Biochemist: The target is an (S)-ureidoglycine aminohydrolase cupin domain-containing protein from Streptosporangiales: MSPSPFTDTPRVVRAAALPDGDLGPAPLDPAQVVSGAPEVRHLGLADAGDLGVGVWQHGPGVSTDVEAEEVFVVLAGRATIAVEDGPVLEVGPGDVVLMPAGARTTWTVHETLRKVYAARP

The starting design is a 75-residue minibinder: SEKERRFNRKERILKKLLREKYGTSDEEIRIIKRMFRRSFFEGVQPARLEFEYKLKRILSEEDYERMMRIVKSPR

Structure prediction before any mutation:
């Protein structure tokens, strides 16, 4: 049984203050890129079973994705998230976003966006 | 299909490594396999990121790098 980071001593991750270099490169599949060359970076923080927690960052540009069941909080940046057959969301710092599994999205990232998330992918 | 045969081979290698060398539970292996399938066939980035995170936590650095080469191989 692999140890869970939730069973360790309580700790603080200052996610908004992490230098970009603390997030690893997580390049998009080229098929996901609609325009620009958005740099995507990621840091996994914790997981328990199928629940994953991390920090994710997307540079300016346009990309597509198929979403997991997820909640995230925007720490920095701004984006327009268009949901196929659904709403268009405008998101910025402090916003909480709730995503159902399977949502097909187009992210237009206006300013480099960093989020902390909990997801069941 | 050819893509499914490539996936099945990679999945078997991964399952064997997790079970035999690392003693990973059947439940956790099932979760990892689901994430791998979603990443491989559907391109679900959250699944790919969590799949890689779980493997990095479980595997030695050497085994992780070797497994990533297998996963990303066109074969």
């Amino acid at each position: 049984m692999s140890p869970s980071p939730f069973t360790d001593t309580p700790r603080v991750v200052r996610a908004a203050a992490l230098p970009d270099g603390d997030l690893g490169p997580a390049p998009l599949d080229p098929a996901q890129v609609v325009s620009g060359a958005p740099e995507v970076r990621h840091l996994g923080l914790a997981d328990a079973g199928d629940l994953g927690v991390g920090v994710w960052q997307h540079g300016p540009g346009v990309s597509t994705d198929v979403e997991a069941e997820e909640v995230f909080v925007v720490l920095a940046g701004r984006a327009t998230i268009a949901v196929e057959d659904g709403p268009v969301l405008e998101v910025g710092p402090g916003d909480v976003v709730l995503m159902p599994a399977g949502a097909r999205t187009t992210w237009t990232v206006h300013e480099t966006l960093r989020k902390v998330y909990a997801a069941r992918p | 299909s050819e893509k499914e045969r490539r996936f099945n081979r990679k999945e078997r290698i991964l399952k064997k490594l997790l079970r035999e060398k690392y003693g990973t539970s059947d439940e956790e292996i099932r979760i990892i396999k689901r994430m791998f399938r979603r990443s491989f066939f559907e391109g679900v980035q959250p699944a790919r990121l969590e799949f890689e995170y779980k493997l990095k936590r479980i595997l030695s650095e050497e085994d992780y790098e070797r497994m990533m080469r297998i996963v990303k191989s066109p074969r």

Where does it sit?

Structural biologist: Its second and third helices, with the loop between them, lie against the target's strands and loops. The site includes the target's stretch from His42 to Gly52, with acidic Asp47 and Asp50, along with Trp56, Asp65 to Glu70, Tyr117, Ala119 and Pro121. All structures and binding outcomes here are computed predictions, not measurements.

Biochemist: Each variant is compared with its parent, the best design so far. Which direction does binding move with Tyr53Lys?

Structural biologist: Downward, in the prediction. Binder Tyr53, in helix 3, rests against target Gly44, Ala46 and Asp47 and hydrogen-bonds to the backbone of Leu45 and Ala46. With lysine, no reliable pose emerges. A flexible, charged chain probably covers this strand poorly.

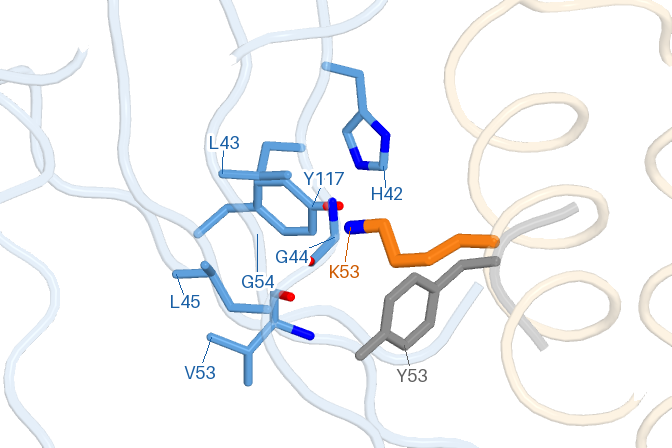
Tyr53Lys overlaid on the parent's pose, with the old side chain gray, the new one orange and target residues, including His42, Gly44 and Leu45, blue. Each close-up shows one of several predicted models, with close polar atoms joined by dashes; the discussion ignores those that don't recur across predictions.

Biochemist: Verdict on Leu49Glu?

Structural biologist: Detrimental, as modelled. Binder Leu49, also in helix 3, lies against target His42, whereas the glutamate variant cannot be placed with confidence. The likely cost is putting a charge where a nonpolar surface covers the histidine ring.

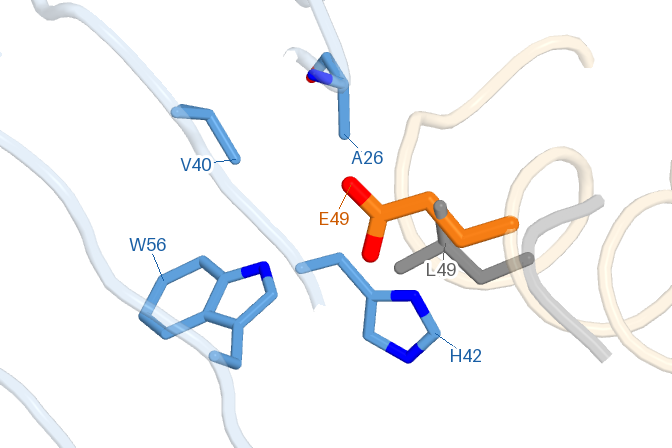
Leu49Glu overlaid on the parent's pose, with target Ala26, Val40, His42 and Trp56.

Biochemist: Say whether Ala47Met raises binding.

Structural biologist: It doesn't; predicted binding is flat. The binder's alanine only grazes target Pro121, while methionine reaches Ala68, Ala119, Arg120 and Pro121. Neighboring contacts shift too, some gained and some lost, and the added packing brings no net benefit.

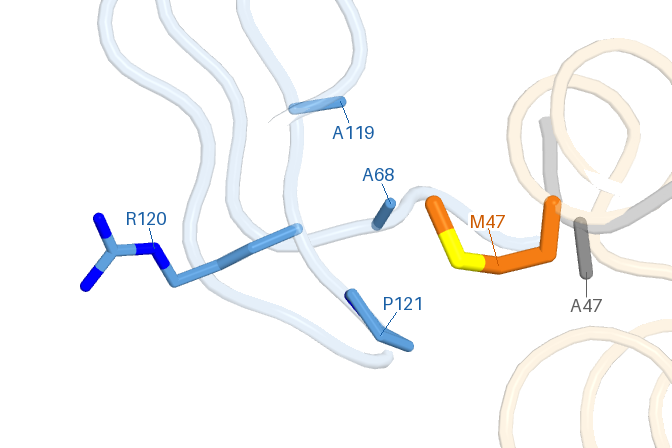
Ala47Met beside target Ala68, Ala119, Arg120 and Pro121.

Biochemist: Which way does binding move with Leu49Tyr?

Structural biologist: Nowhere; it is predicted to stay flat. Tyrosine keeps the leucine's contact with target His42 and adds packing and a hydrogen bond to Trp56. The position seems to accept either bulky, uncharged side chain.

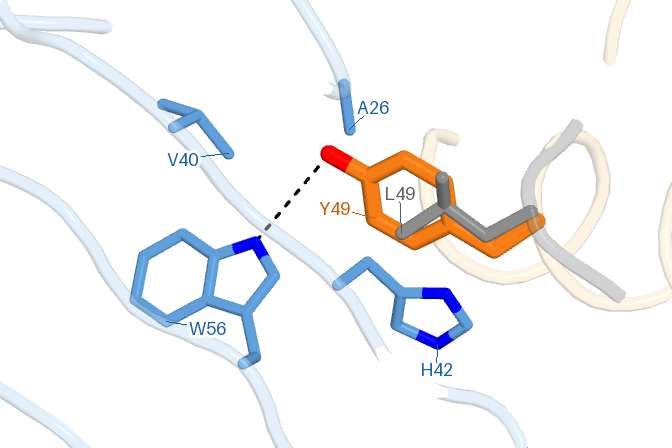
Leu49Tyr with target Ala26, Val40, His42 and Trp56.

Biochemist: Your verdict on Tyr53Phe?

Structural biologist: Neutral, by the prediction. Removing the hydroxyl removes the hydrogen bonds to the backbone of target Leu45 and Ala46, but the ring still lies along Gly44 to Asp47. In this parent, packing appears to be enough.

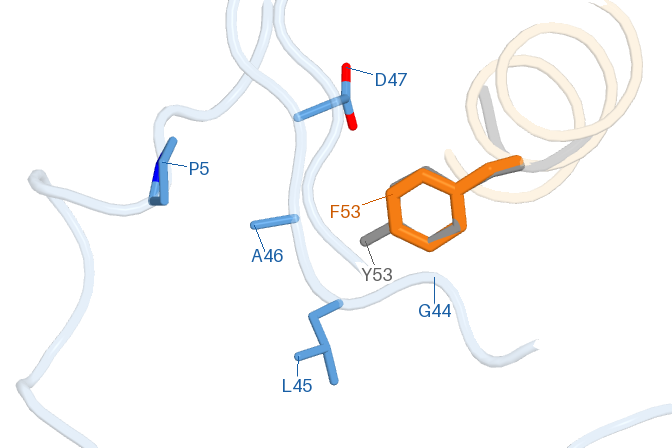
Tyr53Phe alongside target Gly44, Leu45, Ala46 and Asp47.

Biochemist: Does Glu42Asp raise binding?

Structural biologist: It does, as computed. Binder Glu42, in helix 2, has no stable target contact, and the shorter aspartate merely brushes target Val66. Nearby, binder Gln45 gains a hydrogen bond to target Asp65, so the benefit may be indirect. This variant becomes the parent.

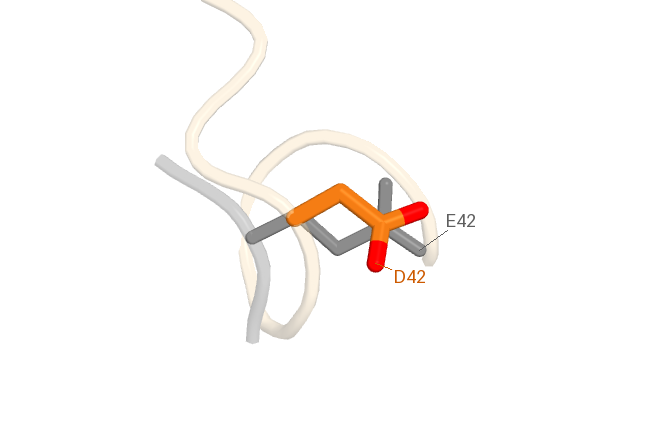
Glu42Asp, with no target residue close enough to be drawn.

Biochemist: Which direction does binding take with Lys54Arg?

Structural biologist: Upward, in the prediction. Binder Lys54, in helix 3, lies against target Asp47, forms a salt bridge with it and hydrogen-bonds to the Gly49 backbone. Arginine keeps all that and also bonds to the backbone of target Leu51. Its broad guanidinium group can donate hydrogen bonds in several directions, which plausibly suits this loop. The parent now carries Glu42Asp/Lys54Arg.

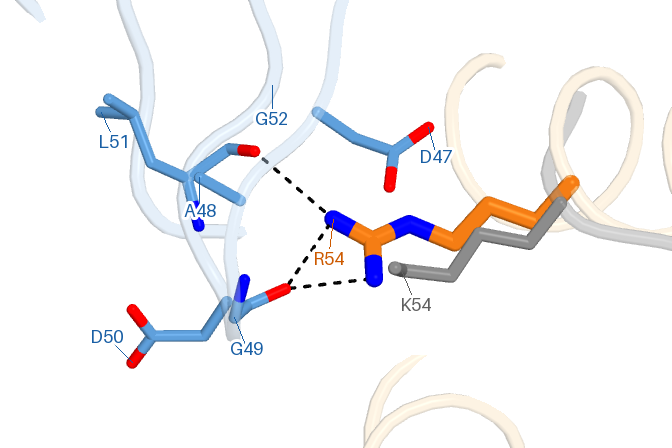
Lys54Arg with the target segment from Asp47 to Gly52.

Biochemist: Verdict on Tyr53Phe in this new parent?

Structural biologist: Detrimental to predicted binding. Here the binder's tyrosine contacts target Gly44 and Asp47 without its earlier hydrogen bonds, and phenylalanine keeps those contacts and adds Ala46. The contacts don't explain the drop, but a replacement tolerated in one parent need not be tolerated in another.

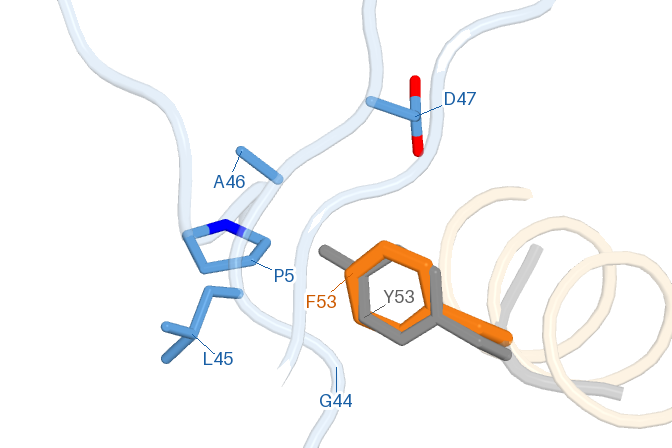
Tyr53Phe near target Pro5 and Gly44 to Asp47.

Biochemist: Say whether Ile31Gln raises binding.

Structural biologist: It doesn't; it lowers modelled binding. Binder Ile31, in helix 2, leans on target Gly49 and Asp50, while glutamine retains only Gly49. Binder Arg54 also loses its salt bridge to target Asp47. The branched hydrophobic side chain may help seat this target loop against both helices.

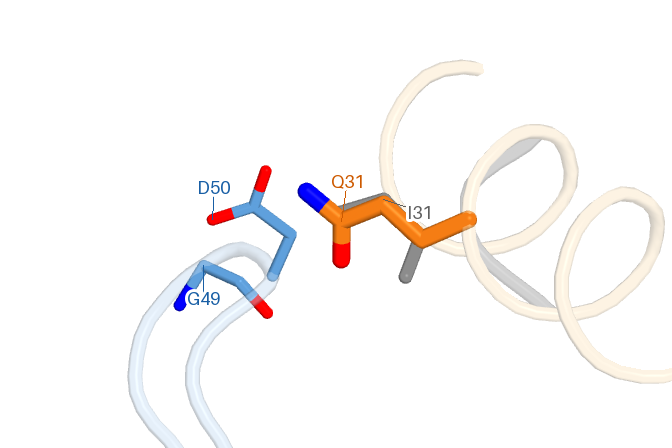
Ile31Gln beside target Gly49 and Asp50.

Biochemist: Where does binding go with Arg38Ala?

Structural biologist: Nowhere; the prediction is about level. Binder Arg38, in helix 2, touches target Pro121, and alanine makes no lasting contact. That bit of packing looks dispensable.

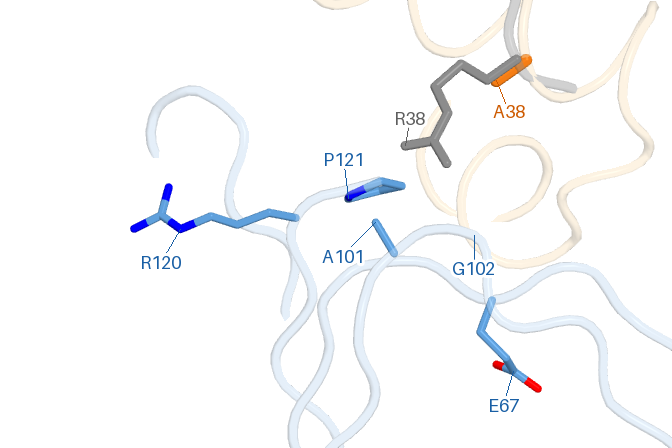
Arg38Ala with target Glu67, Arg120 and Pro121.

Biochemist: Verdict on Arg54Met?

Structural biologist: Strongly detrimental, as computed. Methionine is long but uncharged, so it cannot reproduce the arginine's salt bridge to target Asp47 or its hydrogen bonds to the Gly49 and Leu51 backbone. The binder no longer has a dependable pose, which suggests that the polar end of this side chain matters greatly.

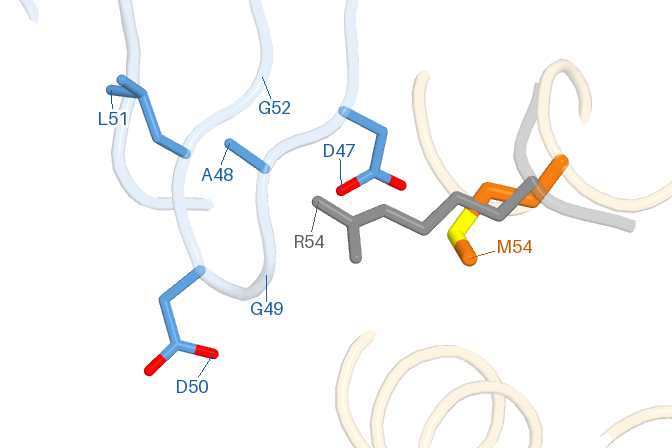
Arg54Met beside target Asp47, Gly49, Asp50 and Leu51.

Biochemist: Does Glu50Phe raise binding?

Structural biologist: No, it is predicted to lower it. Binder Glu50, in helix 3, touches target Pro121 and sits near the like charge of Asp47. Phenylalanine removes that charge and contacts target His42, Gly44, Gly52, Val53, Tyr117 and Pro121. However, binder Arg54 loses its hydrogen bond to target Leu51, so the ring may gain its packing by disturbing a more useful neighbor.

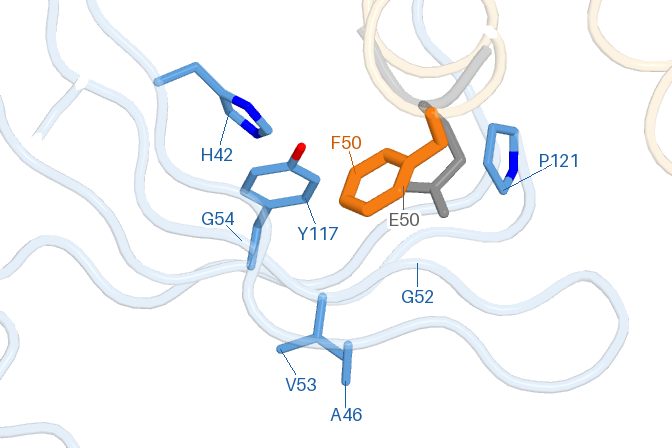
Glu50Phe among target His42, Gly52, Val53, Tyr117 and Pro121.

Biochemist: Which direction does binding move with Tyr53Leu?

Structural biologist: Neither; modelled binding holds steady. The binder's tyrosine covers target Gly44 and Asp47, while leucine covers His42 and Gly44. An aromatic ring seems unnecessary, though the contacts leave it unclear why leucine is tolerated in this parent and phenylalanine is not.

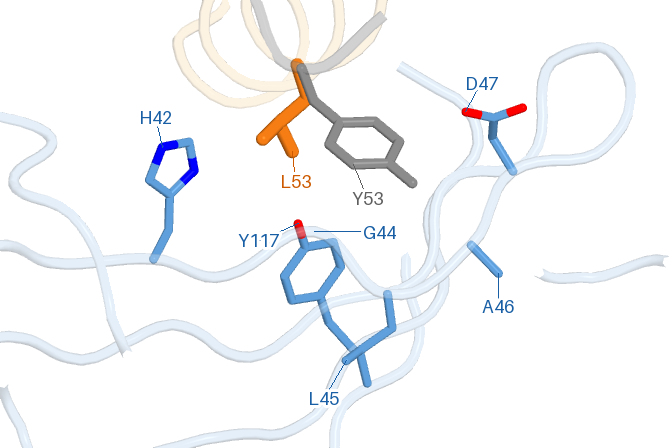
Tyr53Leu with target His42, Gly44, Asp47 and Tyr117.

Biochemist: And the verdict on Arg48Lys?

Structural biologist: Neutral, in the prediction. From helix 3, arginine skims target Ala26, Pro27, Leu28 and Gln32, and lysine just as lightly meets Pro27 and Asp29. Either seems adequate at this edge. Binder Gln45 loses a hydrogen bond to target Asp65 at no evident cost, which casts doubt on that bond as the explanation for Glu42Asp.

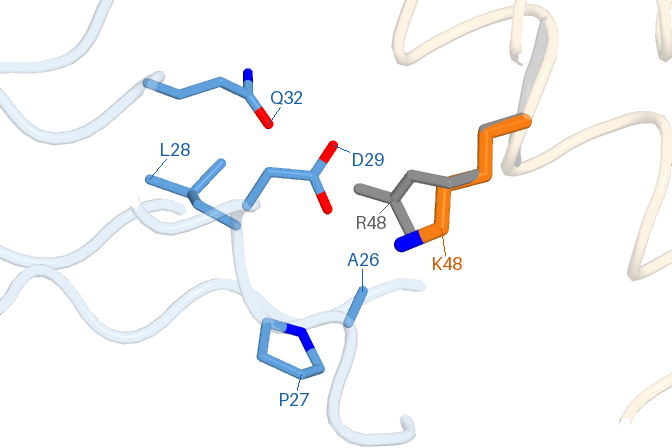
Arg48Lys near target Ala26 to Asp29 and Gln32.

Biochemist: Say whether Glu50Lys raises binding.

Structural biologist: It doesn't; predicted binding falls steeply. With binder Glu50 close to target Asp47, reversing the charge might look attractive, yet the variant finds no convincing pose. Perhaps lysine crowds positive charge beside binder Arg54, a helical turn away, but there are no new contacts to confirm that.

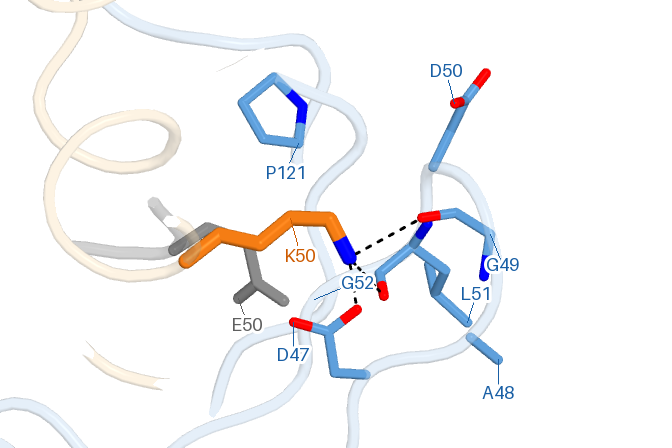
Glu50Lys with target Asp47 to Gly52 and Pro121.

Biochemist: Which way does binding go with Arg34Ala?

Structural biologist: It stays flat, as computed. In this parent, binder Arg34 in helix 2 makes only glancing contact with target Asp50 and Pro121. Alanine has no steady contact, but there is apparently little to lose.

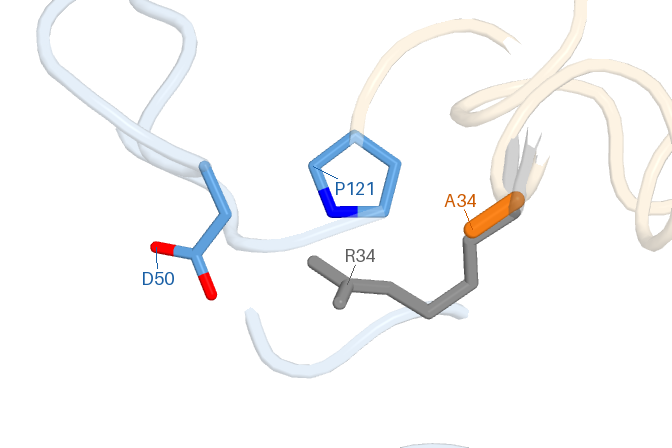
Arg34Ala beside target Asp50 and Pro121.

Biochemist: Verdict on Pro46Leu?

Structural biologist: Highly beneficial, by the prediction. Binder Pro46, near the start of helix 3, contacts only target Ala68, whereas leucine extends to Glu70, Tyr117 and Ala119 as well. Binder Val44 gains contact with target Ala68. Binder Glu50 now meets target Gly52, hydrogen-bonds to Tyr117 and is no longer close to Asp47. Leucine probably fills a largely nonpolar patch that proline leaves open, letting its neighbors settle. The replacement is kept.

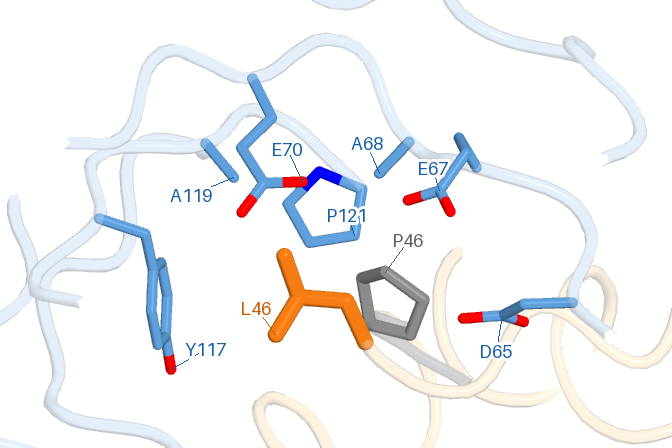
Pro46Leu among target Ala68, Glu70, Tyr117 and Ala119.

Biochemist: Which design comes out best overall?

Structural biologist: Glu42Asp/Pro46Leu/Lys54Arg, which has a confidently modelled interface and is predicted to bind far better than the starting design. Its sequence is: SEKERRFNRKERILKKLLREKYGTSDEEIRIIKRMFRRSFFDGVQLARLEFEYRLKRILSEEDYERMMRIVKSPR

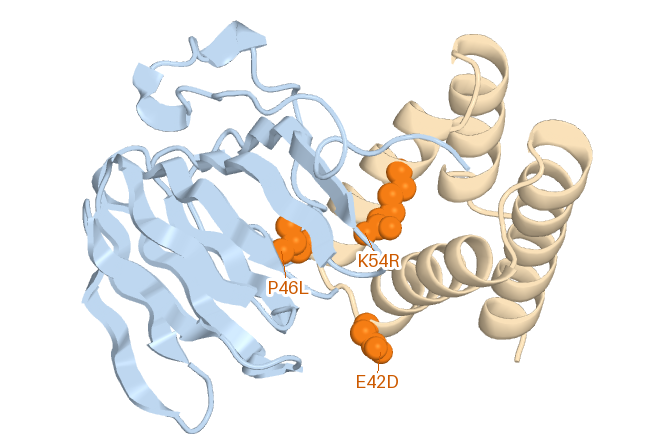
The whole final complex, with the target pale blue, the binder pale orange and the side chains of Glu42Asp/Pro46Leu/Lys54Arg as orange spheres.

Biochemist: So what does this target want from a binder?

Structural biologist: The predictions favor an interface carried mainly by helix 3. They prefer leucine at binder position 46, against target Ala68, Tyr117 and Ala119, and arginine at 54, engaging target Asp47 and the loop backbone beyond it. Binder positions 49 and 53 suit bulky, uncharged side chains along the target's His42 to Asp47 stretch. Leucine or tyrosine serves at either, while phenylalanine at 53 depends on the parent. Glutamate is the best of the residues tried at binder position 50.

In helix 2, the predictions favor isoleucine at 31, against target Gly49 and Asp50, and aspartate at 42, for uncertain reasons. Binder Gln45 bonds to target Trp56 and Asp65, and binder Arg57 pairs with target Asp47, though neither is tested by replacement. Binder positions 34, 38, 47 and 48 tolerate the changes tried.

The things to avoid on the binder, according to the predictions, are glutamate at 49, lysine at 53, polar glutamine at 31, lysine or phenylalanine at 50, and any loss of the charged hydrogen-bond donor at 54.